# Mutating a nanobody against a CopG family ribbon-helix-helix protein

The target was a CopG family ribbon-helix-helix protein from Haloferacales: MPRMDHNPTSRVSFGIDDDVLDEFDGICDDEGVSRSERLRALVKQDVARHSDDDQDGMTLPETDRLTDAYLTLLDAAEPLHDAGLRVSREAAMNRLYSNDTPKSAVMDELIRPLKKQGFVKIDPAMSTVWITVRPPE

The starting nanobody, numbered sequentially rather than by an antibody scheme, was: QLQLVESGGGLVQAGGSLRLSCTASGSHFAMGWFRQGPGKEREFVAVIIIKYGLTYYVDSVKGRFTISRDNAKNTLYLQMNSLKSEDTAVYYCAAWVLSPGIRRYWGKGTRVTVSS

Structure prediction before any mutation:
């Protein structure tokens, strides 16, 4: 099977104390990942933590329609002590449907586009689906 | 039908301050400010979600503008400090109404001119 991706990569080399590396390799073995996989994940995590691509640059959703939906979800959401601002999928659909957006279309036309733009998350649970709303900063 | 009445616009020197007001008739869950500069499209400035007092600002005004609301008077304020020439615009009040389906209402606007 040929390689599926064509992302360029660079080779990185550095020294590290042997005892530190042995402990790191032990963690990798416990987690079932290779040294390279774990190092790559840690670098990506550090880049993401320092990235200007974090939601800081977004002011509002791209369209008036999505902006109105986002503000409606902020109003509908309730703080849960361990989960942030949440509204159930059912409650969100009840607040967002309209003559222009029937209930059956709310998820595809409003919620998923807002998730794609980073304004909400969709968090399935056993008995309900939660929409977690990212608050303004 | 909700009606919005803005006031407080005017001419101010750069570095100065100005306070806009917007009084709403009727029920709403959020209010905000947009602006339209000469030759530009209308852009978002700030919004307040009334339930929890959640506020959101466009990056260019953060730290300089403060949105607030007097719930007893149904009046929205925008305190604008450290004004710059690029803040020159017609400022529009907006309100969002609870209903099946989202409705946004607009005021007629109030002009702010920042001179150097």
């Amino acid at each position: 099977m040929p390689r599926m991706d064509h992302n360029p990569t660079s080779r990185v080399s550095f020294g590290i104390d042997d005892d530190v590396l042995d402990e790191f390799d032990g963690i990798c073995d416990d987690e079932g990942v290779s040294r390279s996989e774990r190092l790559r994940a840690l670098v990506k995590q550090d880049v993401a933590r320092h990235s200007d691509d974090d939601q800081d640059g977004m002011t509002l959703p791209e369209t008036d329609r999505l902006t109105d939906a986002y503000l409606t979800l902020l109003d509908a959401a309730e703080p849960l002590h361990d989960a942030g601002l949440r509204v159930s999928r059912e409650a969100a659909m009840n607040r967002l449907y309209s003559n222009d957006t029937p209930k059956s279309a709310v998820m595809d036309e409003l919620i998923r586009p807002l998730k794609k733009q980073g304004f909400v998350k969709i968090d399935p649970a056993m008995s309900t689906v939660w929409i977690t709303v990212r608050p303004p900063e | 039908q909700l009606q919005l009445v803005e006031s407080g616009g005017g001419l101010v020197q750069a570095g100065g301050s100005l306070r806009l007001s917007c009084t709403a008739s009727g029920s709403h869950f959020a209010m905000g400010w947009f602006r339209q500069g000469p030759g530009k499209e209308r852009e978002f400035v700030a919004v307040i979600i009334i339930k929890y007092g959640l506020t959101y600002y466009v990056d260019s005004v953060k730290g300089r503008f403060t949105i607030s609301r007097d719930n007893a008077k149904n009046t929205l304020y925008l305190q604008m400090n450290s004004l710059k020439s690029e803040d020159t615009a017609v400022y529009y009040c907006a309100a969002w109404v609870l209903s099946p389906g989202i409705r946004r209402y607009w005021g007629k606007g109030t002009r702010v001119t920042v001179s150097s």

All structures and outcomes were computed, not measured in experiments.

## F29R+T55N

Predicted affinity following F29R+T55N turned out far lower. Binder F29 had rested against target L71, T72 and D75, while T55 only grazed target P136 and E137. The mutant could not be placed reliably. Putting a charge against leucine may have been costly, but the two mutations were not separated.

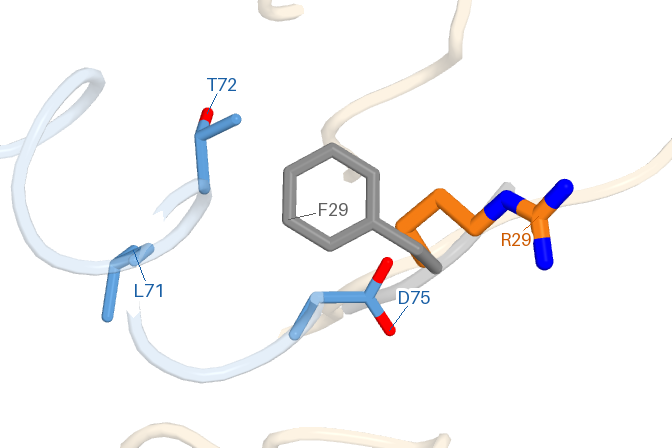
F29R overlaid on the parent pose, with the old side chain gray, the new one orange and target L71, T72 and D75 blue. These views use one predicted model apiece and draw its polar contacts as dashes; some don't hold up in repeat predictions, and the text doesn't count them.

## K51D+G101Y

With K51D+G101Y, binding was predicted to be much poorer. Binder K51 and G101 had hydrogen-bonded to the backbones of target D75 and Y97, respectively, and no trustworthy complex emerged for the mutant. Aspartate may have been repelled by the acidic surface, or tyrosine may have overfilled glycine's space.

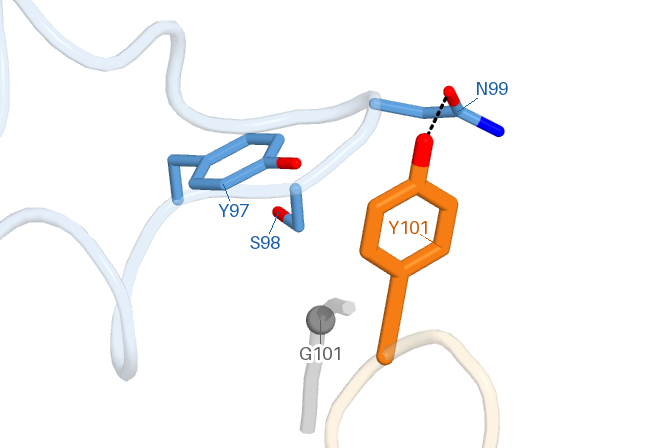
G101Y beside target Y97, S98 and N99.

## R104K

R104K left the binder likely on par with the parent sequence, which was retained. Arginine had formed salt bridges with target D64 and D68, whereas lysine reached only D68. A new bridge between binder K51 and target E78 may have offset the loss.

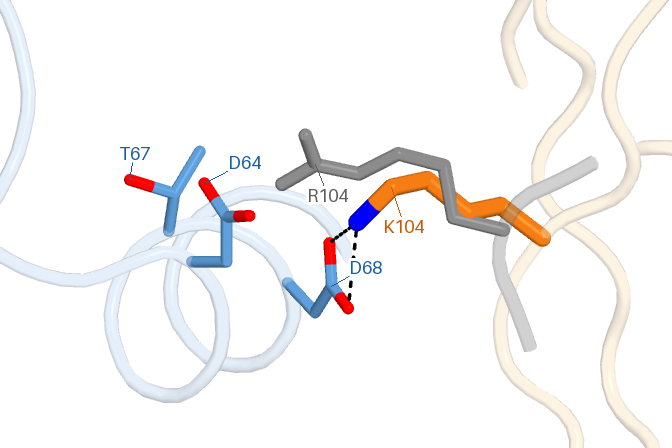
R104K beside target D64, T67 and D68.

## R104N

Mutant R104N showed diminished predicted binding. Asparagine hydrogen-bonded to target D68 but could not replace the salt bridges. Elsewhere, binder R42 paired with target D64 and binder Y56 touched target L74, without rescuing the result. The comparison with lysine suggested that positive charge mattered at position 104.

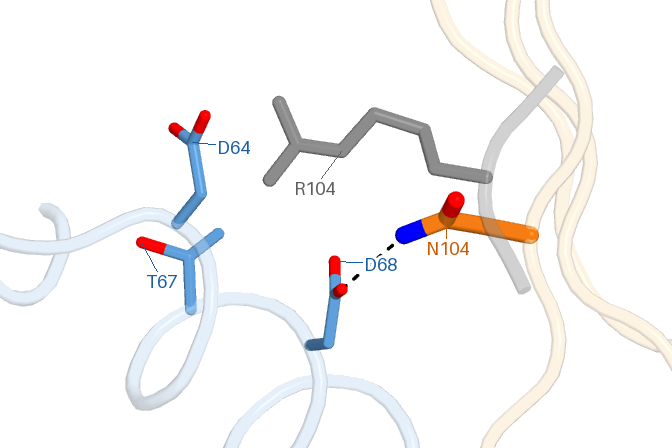
R104N beside target D64, T67 and D68.

## I49Y

As for I49Y, the binder ended up far worse in predicted binding. Isoleucine had nestled against target L71, L74 and D75, and the mutant had no dependable placement. This largely hydrophobic spot probably lacked room for a long aromatic side chain.

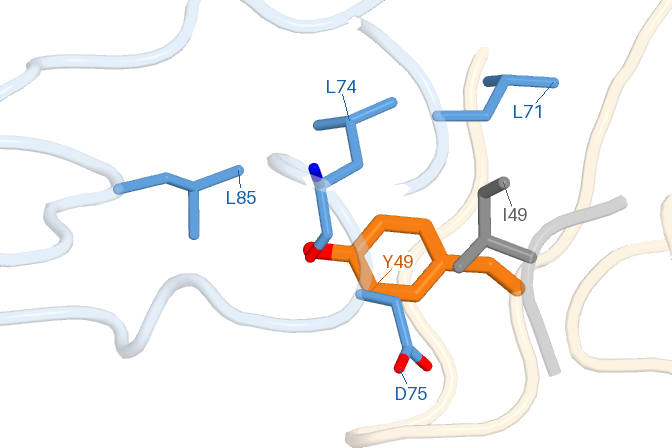
I49Y beside target L71, L74, D75 and L85.

## T55D

Computed affinity following T55D was essentially unchanged, and the mutation was not kept. Threonine had brushed target P136 and E137. Aspartate instead made a backbone hydrogen bond with target Q45 and a salt bridge with target R49. These partners lay outside the usual site, suggesting a different pose.

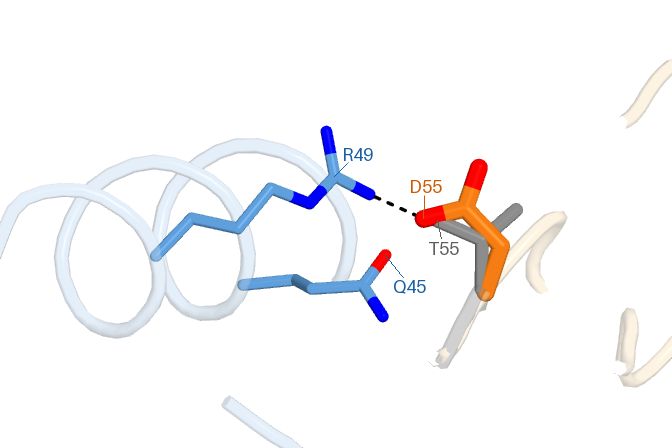
T55D beside target Q45 and R49, with the parent overlaid on the mutant's pose.

## Y56F+R104Y

When Y56F+R104Y was made, expected binding was much poorer, and the pose became uncertain. Binder Y56 had contacted target T59, L60 and P136 and hydrogen-bonded to the T59 backbone. The mutant lacked both its hydroxyl and the charge facing target D64 and D68. A cost from losing that charge would fit R104N, though neither mutation was isolated.

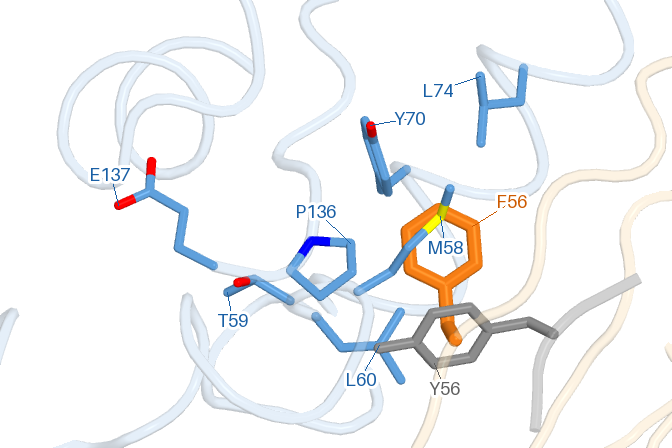
Y56F among target residues including T59, L60 and P136.

## Y52R+P100G

Y52R+P100G gave a binder predicted to be tighter, and it became the parent sequence. Binder Y52 had leaned on target P79; arginine kept that contact and added a salt bridge to target E78. Position 100 remained marginal, near target S98.

Binder K51 also paired with target E78, and binder L98 met target R95. Meanwhile, binder G101 lost its bond to target Y97, and binder I102 left target A69. Better charge matching was a plausible explanation, but glycine's flexibility could also have helped.

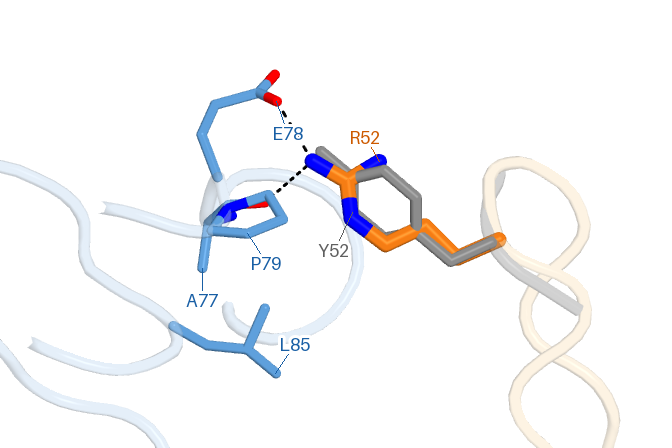
Y52R beside target A77, E78, P79 and L85.

## R52V+I102L

In mutant R52V+I102L, modelled binding was diminished. Valine gave up arginine's contacts with target E78 and P79 and found no lasting partner. Leucine still touched target D68 and T72 and gained a backbone hydrogen bond with target Y97, while binder F29 lost target L71. The missing salt bridge was one possible cause.

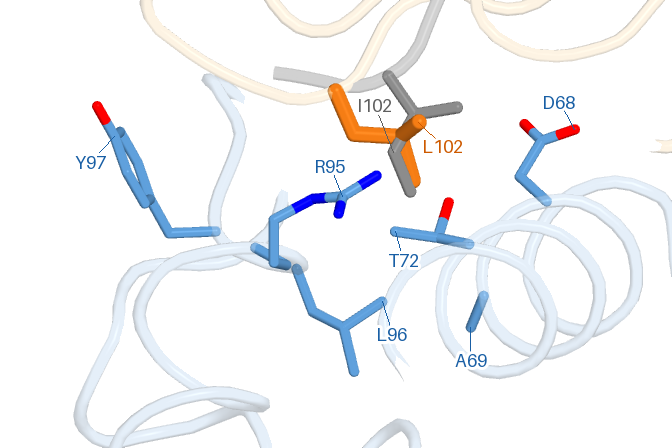
I102L among target residues including D68, T72 and Y97.

## I102V

As for I102V, the binder was predicted to bind better, and the mutation was carried forward. Isoleucine had touched target D68 and T72, whereas the shorter valine touched only D68. A salt bridge between binder K62 and target E137 also disappeared. These losses did not explain the improvement.

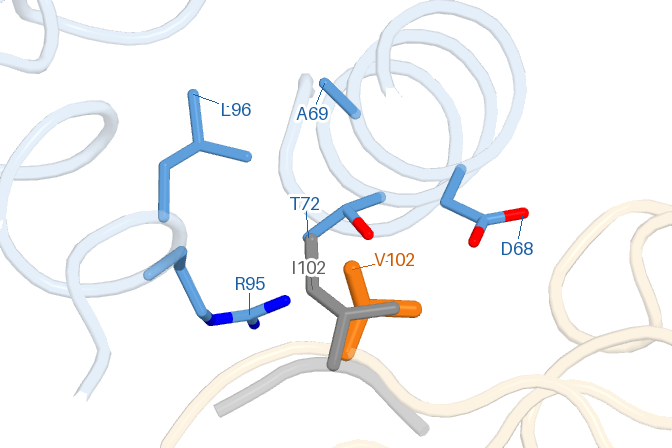
I102V among target residues including D68, A69 and T72.

## F29Y

Predicted affinity following F29Y turned out far lower. Tyrosine kept contact with target T72 and D75 and hydrogen-bonded to T72, but lost target L71. Binder V102 also reached T72. Accommodating the hydroxyl may have pulled the ring off its hydrophobic partner, a loss that a new hydrogen bond need not repay.

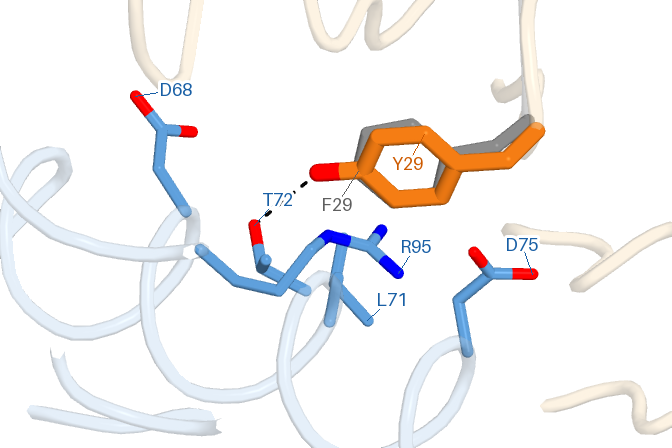
F29Y among target residues including L71, T72 and D75.

## G101H

With G101H, binding was expected to be poorer. Glycine had lain loosely beside target R95, Y97 and S98, and histidine settled against S98. That contact did not account for the decline. The loop may have needed glycine's small size or backbone freedom, which would also fit the earlier mutant containing G101Y.

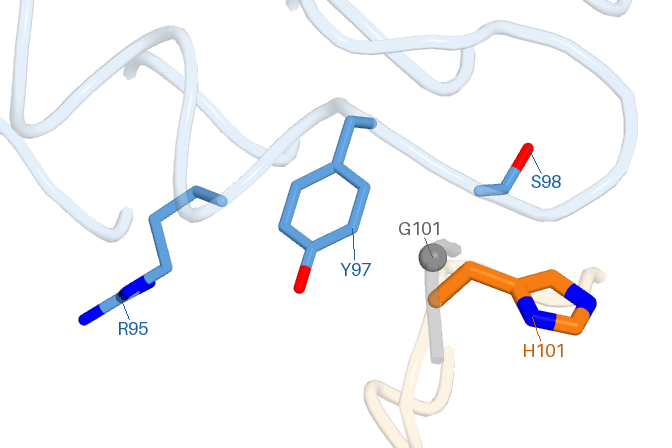
G101H beside target R95, Y97 and S98.

## L54T

L54T left predicted binding level with the parent sequence and was not adopted. Threonine touched target P136 just as leucine had, suggesting that this contact did not require a large hydrophobic side chain.

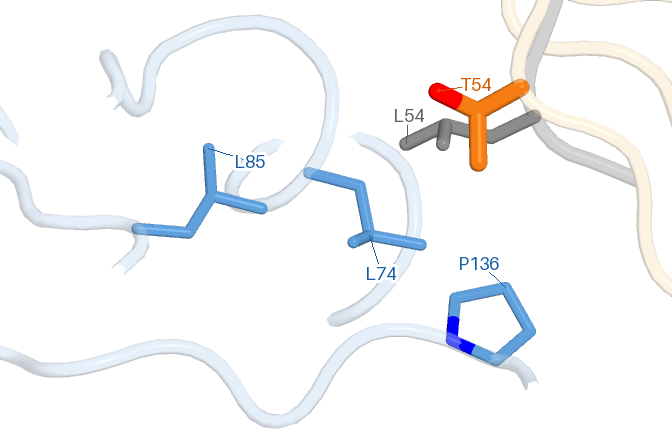
L54T beside target L74, L85 and P136.

## R52G+L98Y

Mutant R52G+L98Y had diminished computed binding. Glycine lost arginine's salt bridge to target E78, its packing against P79 and its hydrogen bond to the A77 backbone, which binder K51 now bonded instead. Tyrosine kept leucine's contact with target R95 and added a hydrogen bond to the target N94 backbone. Removing R52 again coincided with a decline, though again alongside another mutation.

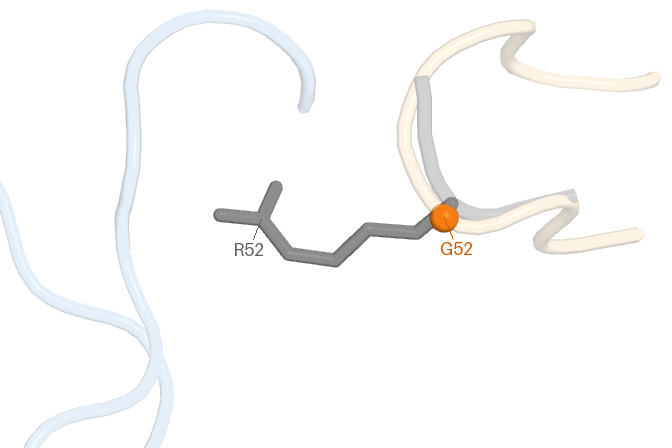
R52G with the parent overlaid on the mutant's pose and no target residue near enough to draw.

## L54F

As for L54F, the binder was predicted to bind about as well as before, so leucine stayed. Phenylalanine reached beyond target P136 to L74, L85 and P135, while binder R52 lost its bond to the target A77 backbone. Together with L54T, this suggested a tolerant position where extra contact brought little benefit.

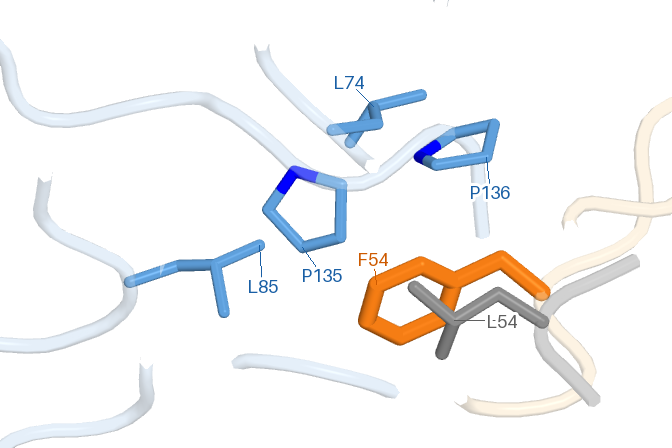
L54F beside target L74, L85, P135 and P136.

## K51R

Modelled affinity following K51R was about the same, and lysine was retained. Lysine had already bonded to the target D75 backbone and paired with target E78. Arginine added a salt bridge to D75 and a hydrogen bond to the target A77 backbone, and binder R52 now also lay against E78. Either positive side chain seemed sufficient, perhaps because extra polar contacts competed with water.

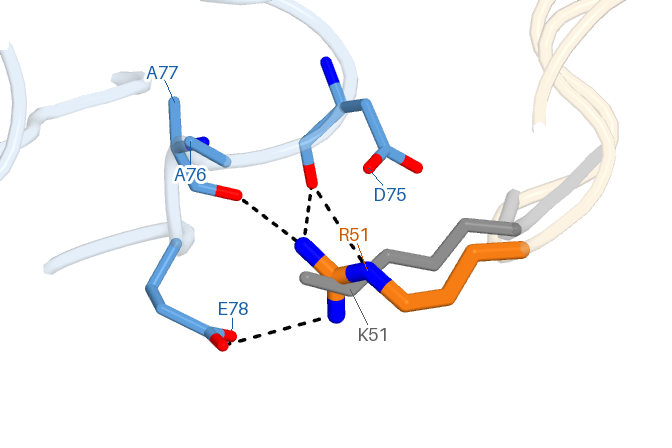
K51R beside target D75, A76, A77 and E78.

## Y56L

When Y56L was made, binding was predicted to be better, and the mutation was kept. In the parent sequence, tyrosine touched target T59 and P136 but no longer made its original hydrogen bond. Leucine held both contacts and regained target L60, suggesting that a smaller aliphatic side chain fitted this patch more closely.

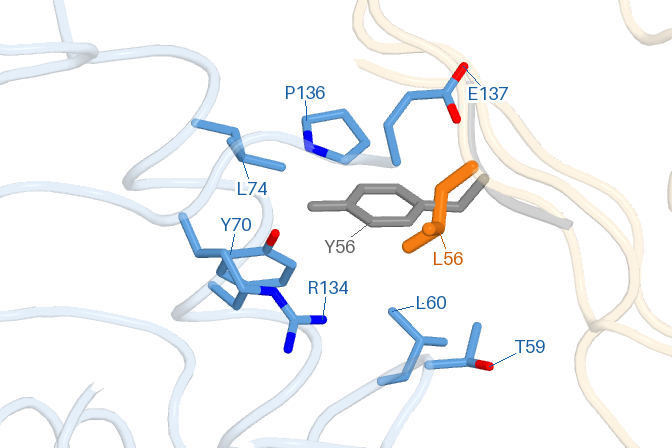
Y56L among target residues including T59, L60 and P136.

## The final design and what the predictions favor

The best design carried Y52R+Y56L+P100G+I102V. It had a confidently modelled interface and was predicted to bind far better than the starting nanobody.

Its sequence was: QLQLVESGGGLVQAGGSLRLSCTASGSHFAMGWFRQGPGKEREFVAVIIIKRGLTLYVDSVKGRFTISRDNAKNTLYLQMNSLKSEDTAVYYCAAWVLSGGVRRYWGKGTRVTVSS

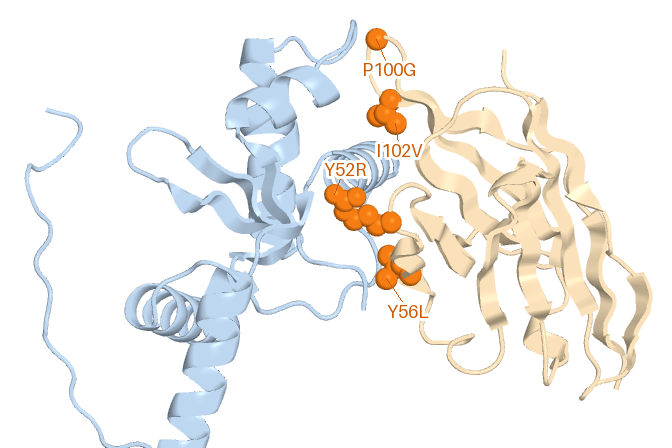
The final complex, with the target pale blue, the binder pale orange and the side chains that differ from the start as orange spheres.

The predictions favor a closely fitted hydrophobic center. Binder F29, V47, I49 and W96 gathered around target L71, with W96 also hydrogen-bonding to target D68. Binder F44 and L56 covered target T59 and L60, with leucine preferred to tyrosine at 56.

Around that center, they favor positive charge: lysine or arginine at binder position 51 and arginine at 52 facing target E78, and arginine or lysine at 104 facing the target's D64 and D68 patch. The binder loop did best with glycines at 100 and 101 and valine at 102, although the effects at 52 and 100 were never isolated. Binder position 54 accepted varied side chains.

The predictions argue against tyrosine at binder positions 29 and 49, bulk at 101, and removing the positive charges that face the target's acidic residues.